# Side-chain replacements in a minibinder for a Ppx/GppA phosphatase domain protein

The target is a Ppx/GppA phosphatase domain-containing protein from Burkholderiales.

Target sequence: MTVQTTFQLGTDTSTVLCTEDGRVVLEQELPLGTASLARQWMRYTPPTPLDIEHAIEQVEDVVMPLAAKLVRTDQLQLRGPGAALILQGVGAAPGAVLRWSLDDVEDLFNRLAMVSQGRPSGQEALPTEPQFYAAMVILRECLHHLRFAKVVVQAG

Starting binder sequence: NIVFKNEREREEYLLFQIQVRRLVRWIRYNPGEEITVETVEKLFGISRKEARKILAAAREILAQ

Computed backbone of the complex, before any changes:
């Protein structure tokens, strides 16, 4: 049995698609997007710690109930405009495929949090744009609360 | 009513309140999980001292 979970990270909404042996067993639209989350909670560039905390709570409120509906698997596939935004932000080519562990995502998120707390942004060489922060918040919270150990990031 | 000395103190208070709410919600969605100070440290990426405060506040809410 092959279980595959894809998170299509959009600008205004996202879609979670779960398949078992190629058959769709869950398809759910979520009110989470890179632009919509940033617009709602991330008023500053870079976002402040309070901005980020509000955004995290919003994402958790949406994704924690989803955990019971998913068949557990080790790997998340992250797709869509939000995946493209992440690839661009870390300097990858648009067609690149990045394979990250949960620790890789946590390390990147911690660097964003340091910039949010006042570390000069040039020291990290990462975007300070709210939509990039929003994409990383959504990704991190999904991996954590839906219990994925790794993610494949690719556009499309 | 809560009166804050400055904007930093207000933001610290709000951050704490959000983190307490997040922990209460996490506990409700993860029944049967053992909740320790270490659990909170890892969940929030914070110090042990801060984790103790958040955990104590969450336990008080859940006891009501």
């Amino acid at each position: 049995m092959t279980v595959q979970t894809t998170f299509q990270l959009g600008t205004d909404t996202s879609t979670v698609l779960c398949t078992e042996d190629g058959r769709v067993v869950l398809e759910q639209e979520l009110p989470l997007g890179t632009a919509s989350l940033a617009r709602q909670w991330m008023r500053y560039t870079p976002p402040t710690p309070l901005d980020i905390e509000h955004a995290i709570e919003q994402v958790e409120d949406v994704v924690m109930p989803l955990a019971a509906k998913l068949v557990r698997t080790d790997q998340l596939q992250l797709r869509g405009p939000g995946a493209a935004l992440i690839l661009q932000g870390v300097g990858a080519a648009p067609g690149a495929v990045l394979r990250w562990s949960l620790d890789d995502v946590e390390d990147l998120f911690n660097r964003l949090a340091m910039v949010s707390q006042g570390r000069p942004s040039g020291q990290e060489a990462l975007p300070t744009e709210p939509q990039f922060y929003a994409a990383m918040v959504i990704l991190r919270e999904c991996l954590h609360h839906l219990r994925f150990a790794k993610v494949v990031v690719q556009a499309g | 009513n809560i009166v804050f000395k400055n904007e930093r103190e207000r933001e610290e208070y709000l951050l704490f309140q959000i983190q307490v709410r997040r922990l209460v919600r996490w506990i409700r969605y993860n029944p049967g999980e053992e909740i320790t100070v270490e659990t909170v440290e890892k969940l929030f990426g914070i110090s042990r001292k801060e984790a103790r405060k958040i955990l104590a506040a969450a336990r008080e809410i859940l006891a009501q």

The structures and binding outcomes described here all come from computation, and none has been measured.

## 1. Positions 18 and 22

What happens if the starting binder, our first template, has isoleucine 18 changed to valine and arginine 22 to asparagine?

Predicted affinity falls steeply, and the mutant cannot be placed reliably on the target. In the template's first helix, Ile18 rests against target Glu53, His54 and Glu57, while Arg22 forms salt bridges with target Glu53 and Glu60. Losing a positive charge beside these acids is a plausible cause.

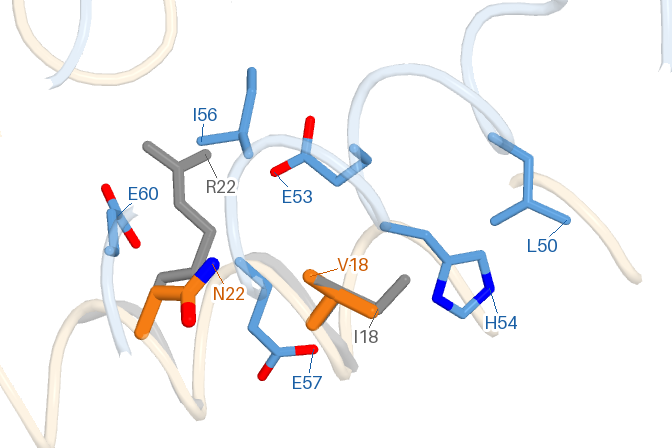
Arginine 22 to asparagine and isoleucine 18 to valine, overlaid on the template's pose near target Glu53 and Glu60, with old side chains gray, new ones orange and target residues blue. These views use one predicted model apiece and draw its polar contacts as dashes; only those that persist from model to model count as bonds in the text.

## 2. Positions 18 and 26

How about isoleucine 18 to asparagine with tryptophan 26 to valine?

The calculation strongly disfavors the pair and finds no dependable binding arrangement. Asparagine makes binder position 18 polar, and valine offers far less surface than the ring that lies against target Met64. Either could undermine packing.

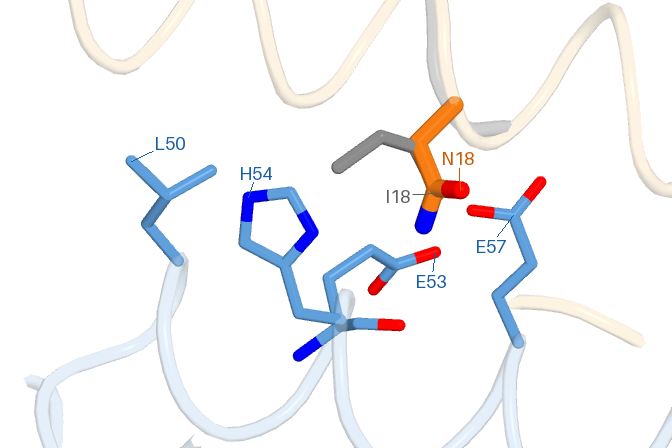
Isoleucine 18 to asparagine, overlaid on the template's pose near target Glu53, His54 and Glu57.

## 3. Positions 22 and 29

What do you expect from arginine 22 to phenylalanine and tyrosine 29 to tryptophan?

Computed binding goes down sharply, leaving the binder's placement uncertain. Phenylalanine cannot reproduce arginine's salt bridges, while tryptophan enlarges the ring that meets target Met64 and Pro65. This mutant cannot separate the two effects.

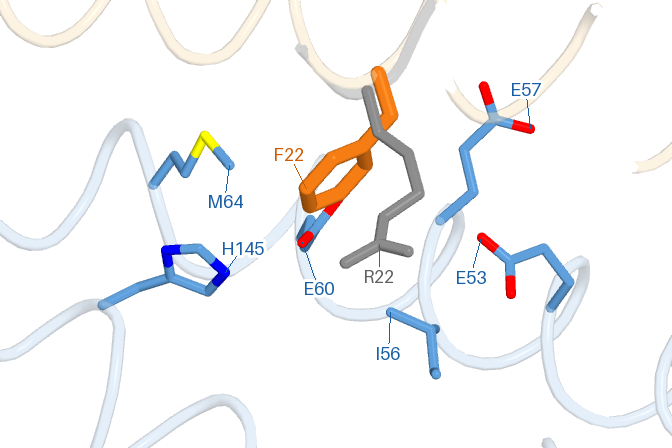
Arginine 22 to phenylalanine, superimposed on the template's pose near target Glu53, Ile56 and Glu60.

## 4. Positions 25 and 29

Where do arginine 25 to lysine and tyrosine 29 to aspartate lead?

They are predicted to impair binding severely, and no trustworthy complex emerges. Lysine keeps the charge with which binder Arg25 pairs with target Asp61. Aspartate seems the likelier problem, since it trades a packing ring for a negative charge near an acidic surface.

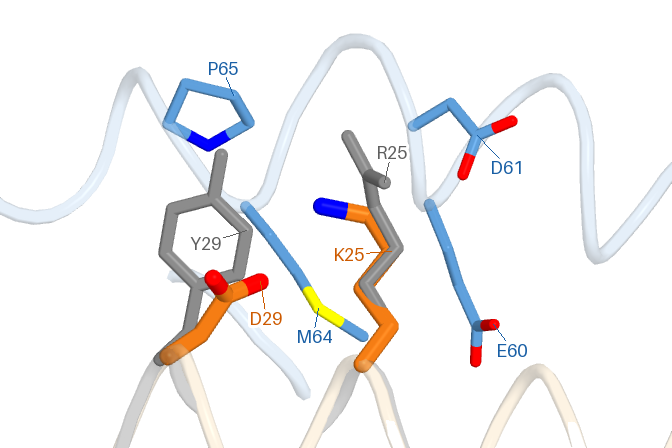
Arginine 25 to lysine and tyrosine 29 to aspartate, overlaid on the template's pose near target Asp61, Met64 and Pro65.

## 5. Positions 22 and 29

And arginine 22 to isoleucine with tyrosine 29 to phenylalanine?

Predicted affinity falls a long way, with no reliable pose to inspect. Binder position 29 loses only a hydroxyl, whereas position 22 loses both charge and reach toward the target's glutamates, which may matter more.

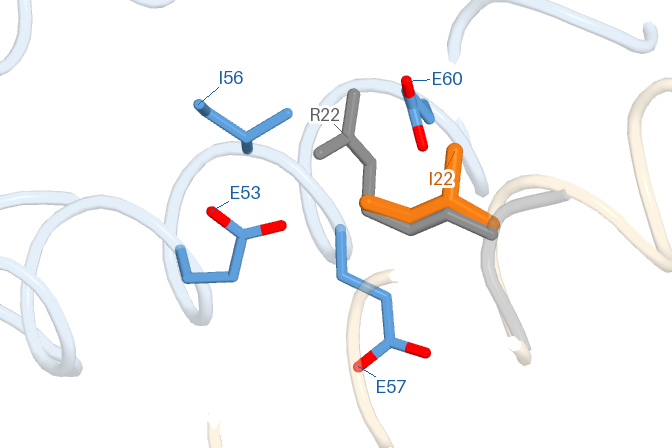
Arginine 22 to isoleucine, superimposed on the template's pose near target Glu53 and Glu60.

## 6. Positions 29 and 33

What if tyrosine 29 to phenylalanine comes with glutamate 33 to methionine?

Computed binding goes down. Binder Phe29 still sits against target Met64 and Pro65, but in the following loop Met33 only grazes target Arg147, where glutamate makes a salt bridge. That lost pairing may be the cost, though neither replacement is isolated.

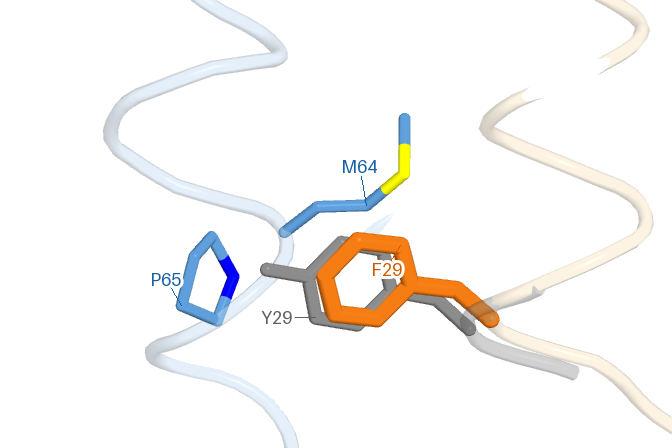
Tyrosine 29 to phenylalanine beside target Met64 and Pro65.

## 7. Positions 18 and 25

How does the binder respond to isoleucine 18 to threonine and arginine 25 to tyrosine?

The mutant is heavily disfavored by the calculation, and its position on the target is unresolved. Threonine is smaller and more polar than isoleucine, and tyrosine cannot form a salt bridge with target Asp61. Both could contribute.

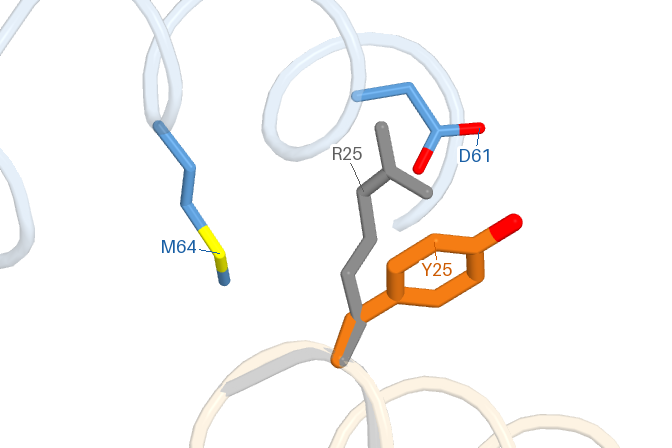
Arginine 25 to tyrosine, overlaid on the template's pose near target Asp61 and Met64.

## 8. Position 22

What does arginine 22 to lysine do on its own?

It is predicted to impair binding greatly, and no convincing pose remains. Positive charge alone therefore seems insufficient. Binder Arg22 lies along target Ile56 and Glu57 while bridging Glu53 and Glu60, and its broad guanidinium group probably spans those acids as lysine's single amino group cannot.

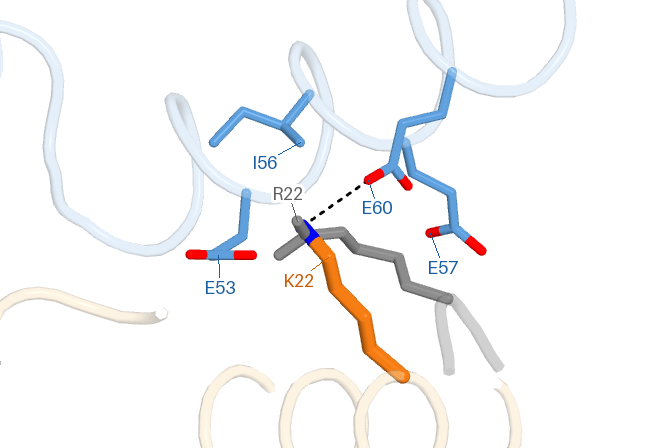
Arginine 22 to lysine with target Glu53, Ile56, Glu57 and Glu60.

## 9. Position 21

Next door, what follows from arginine 21 to asparagine?

Predicted affinity falls, so the starting design remains the template. Binder Arg21 forms a salt bridge with target Glu57, which the short, neutral asparagine scarcely reaches. This bridge appears useful, though less critical than those from position 22.

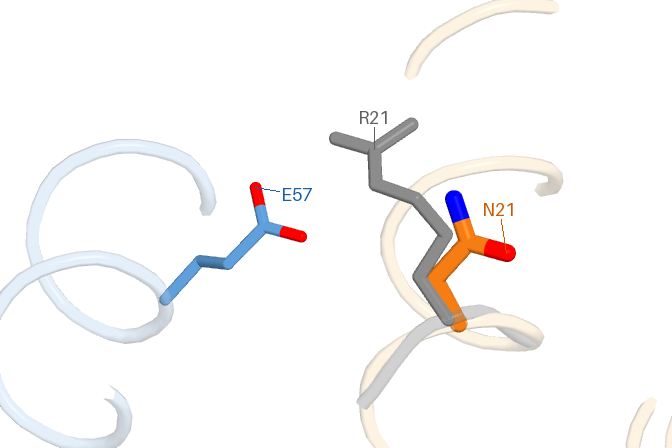
Arginine 21 to asparagine beside target Glu57.

## 10. Positions 19 and 25

What would you guess for glutamine 19 to arginine with arginine 25 to lysine?

The pair is predicted to improve binding, and this mutant becomes the template. Binder Arg19 keeps glutamine's contact with target Glu53 and adds a salt bridge to it. Binder Lys25 pairs with both target Glu57 and Asp61, where arginine engages only Asp61. Fuller charge pairing probably helps, but neither replacement can take sole credit.

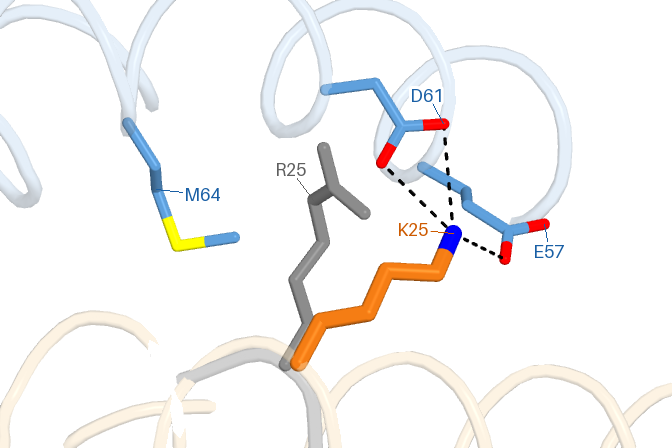
Arginine 25 to lysine with target Glu57, Asp61 and Met64.

## 11. Position 15

Does changing leucine 15 to isoleucine make a difference?

Computed binding goes up, and Ile15 joins the template. Both isomers touch target Pro49, Leu50 and Glu53, so the contacts do not explain the gain. Branching nearer the backbone may simply fit this patch more closely.

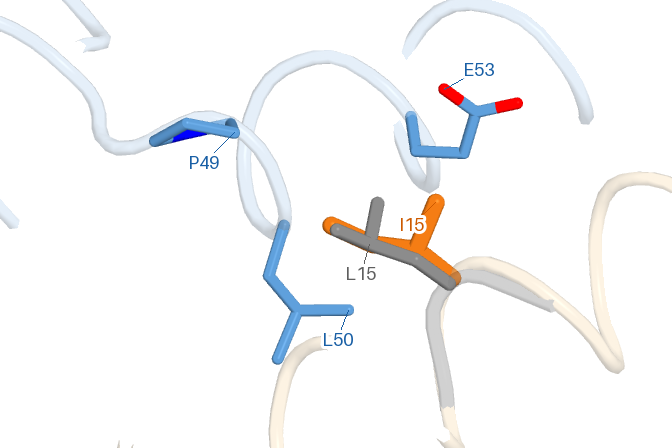
Leucine 15 to isoleucine beside target Pro49, Leu50 and Glu53.

## 12. Positions 15 and 54

What comes of isoleucine 15 to valine together with isoleucine 54 to leucine?

Predicted affinity rises, and both replacements are carried forward. Binder Val15 keeps target Leu50 and Glu53 but gives up Pro49, while position 54, in the third helix, has no persistent target contact before or after.

Elsewhere, binder Lys42 and Leu43 gain backbone hydrogen bonds to target Arg140, although that positive residue also comes near binder Arg22. The helices may have settled differently in response to either replacement.

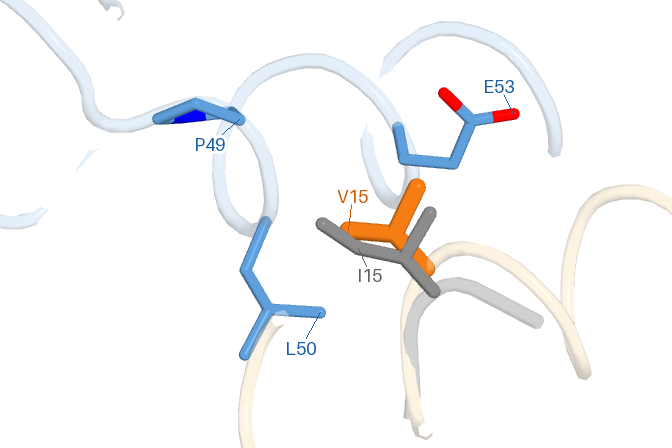
Isoleucine 15 to valine with target Pro49, Leu50 and Glu53.

## 13. Positions 21 and 29

How do arginine 21 to lysine and tyrosine 29 to tryptophan fare?

Computed binding is about unchanged, and the template stays. Binder Lys21 preserves the salt bridge to target Glu57, and Trp29 covers target Met64 and Pro65 as tyrosine does. This suggests that losing Arg22 is the third mutant's main problem, although the templates differ.

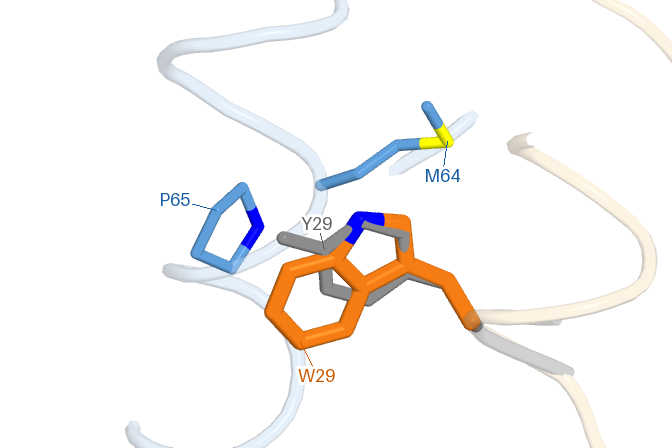
Tyrosine 29 to tryptophan beside target Met64 and Pro65.

## 14. Positions 29 and 44

What about tyrosine 29 to arginine with phenylalanine 44 to leucine?

The calculation disfavors this mutant. Binder Arg29 touches target Met64 but no longer Pro65, and Leu44 loses phenylalanine's faint contact with target Arg140.

Binder Trp26, Lys42 and Leu43 also lose contacts with target Met64, Arg140 and His145, respectively. A new salt bridge from binder Glu11 to target Arg43 apparently does not compensate.

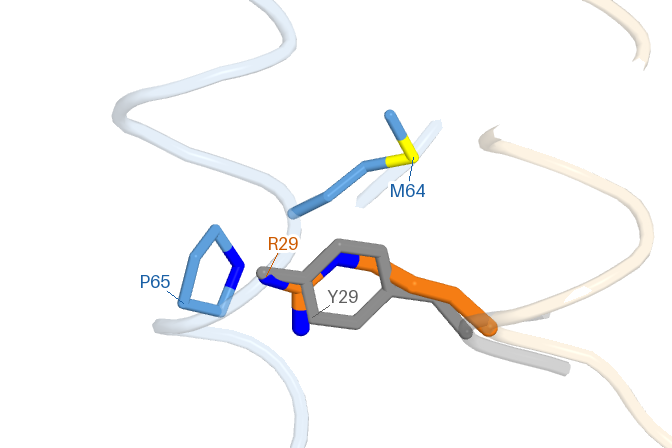
Tyrosine 29 to arginine with target Met64 and Pro65.

## 15. Positions 18 and 21

What results from isoleucine 18 to valine plus arginine 21 to methionine?

Predicted affinity falls. Binder Val18 loses target His54, and Met21 merely brushes target Glu57, with no salt bridge. Binder Glu11 gains contacts with target Thr48, Pro49 and Leu50, but binder Lys42 loses its hydrogen bond to target Arg140, and Leu43 its contact with target His144.

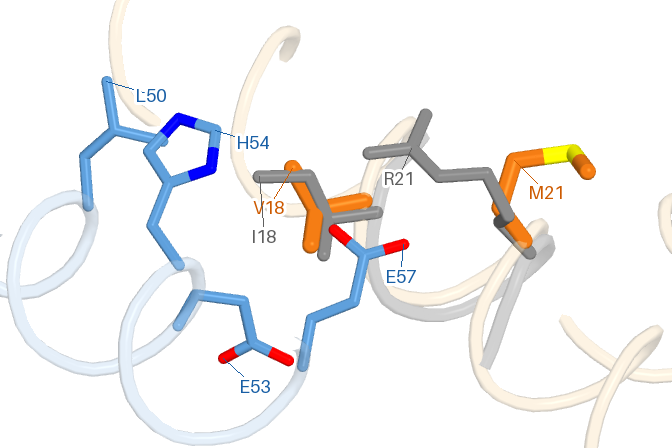
Isoleucine 18 to valine and arginine 21 to methionine near target Glu53, His54 and Glu57.

## 16. Position 18

What, then, does isoleucine 18 to valine do alone?

Predicted affinity holds roughly level, and the template keeps Ile18. Valine retains target Glu53 and Glu57, and the lost His54 contact seems dispensable. That points to the missing Arg21 in the previous mutant, and the missing Arg22 in the first, as the likely liabilities.

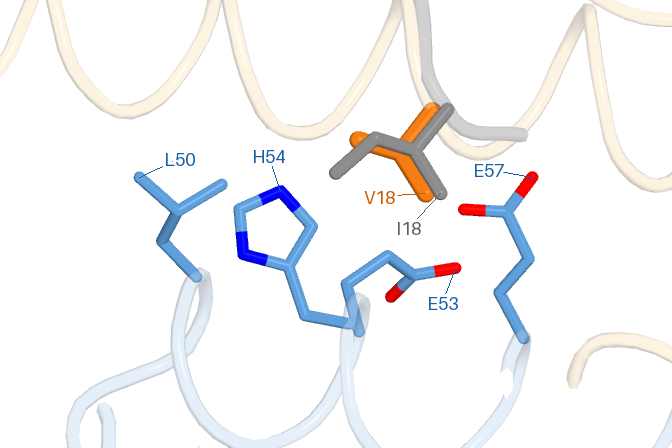
Isoleucine 18 to valine with target Glu53, His54 and Glu57.

## 17. Positions 28 and 61

What is the effect of arginine 28 to glycine with isoleucine 61 to valine?

The calculation shows no clear preference, and neither replacement is kept. These binder positions make no lasting contact with the target in either form, which may explain the indifference.

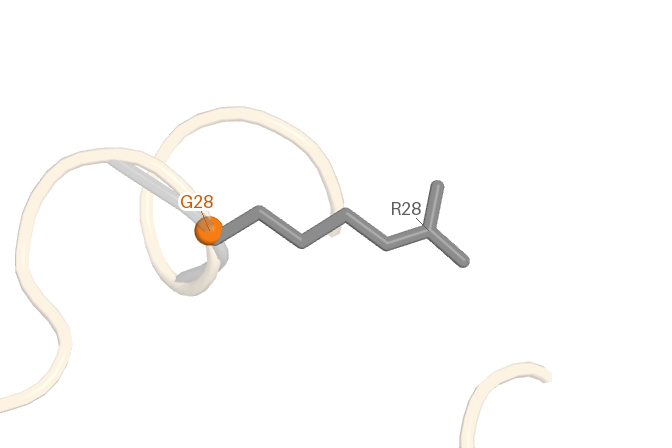
Arginine 28 to glycine, with no target residue near enough to be drawn.

## What does this target want from a binder?

The best design overall is the twelfth mutant, whose predicted binding is far better than the starting binder's. It carries leucine 15 to valine, glutamine 19 to arginine, arginine 25 to lysine and isoleucine 54 to leucine.

Final binder sequence: NIVFKNEREREEYLVFQIRVRRLVKWIRYNPGEEITVETVEKLFGISRKEARKLLAAAREILAQ

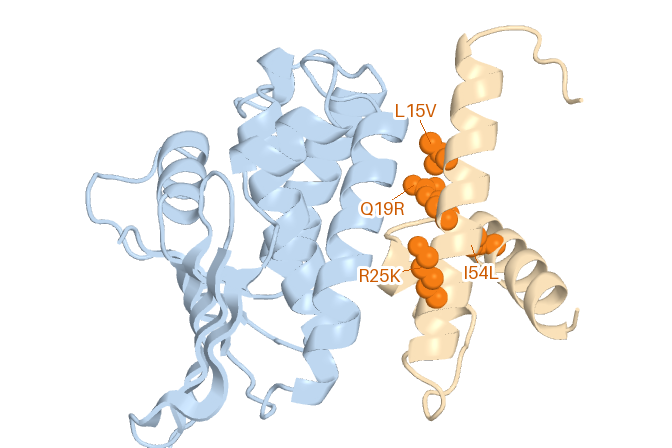
The whole final complex, with the target pale blue, the binder pale orange and side chains that differ from the start as orange spheres.

The predictions favor a positively charged helix facing the target's Glu53, Glu57, Glu60 and Asp61. Binder position 22 calls for arginine, while position 21 appears to accept arginine or lysine. Arg19 and Lys25 are favored as a pair.

Around these charges, the calculation prefers nonpolar packing: isoleucine or valine at binder positions 15 and 18, with Val15 tested only alongside Leu54, and aromatic rings at 26 and 29 against target Met64. In the best model, binder Asn30 and Glu33 also hold target Arg147, and the second helix meets target Arg140, His144 and His145.

Above all, the predictions argue against replacing binder Arg22, even with lysine, and also against neutralizing position 21. Less certainly, because the evidence comes from paired replacements, they disfavor a polar residue at 18, a neutral one at 25 or 33, a small one at 26 and a charged one at 29.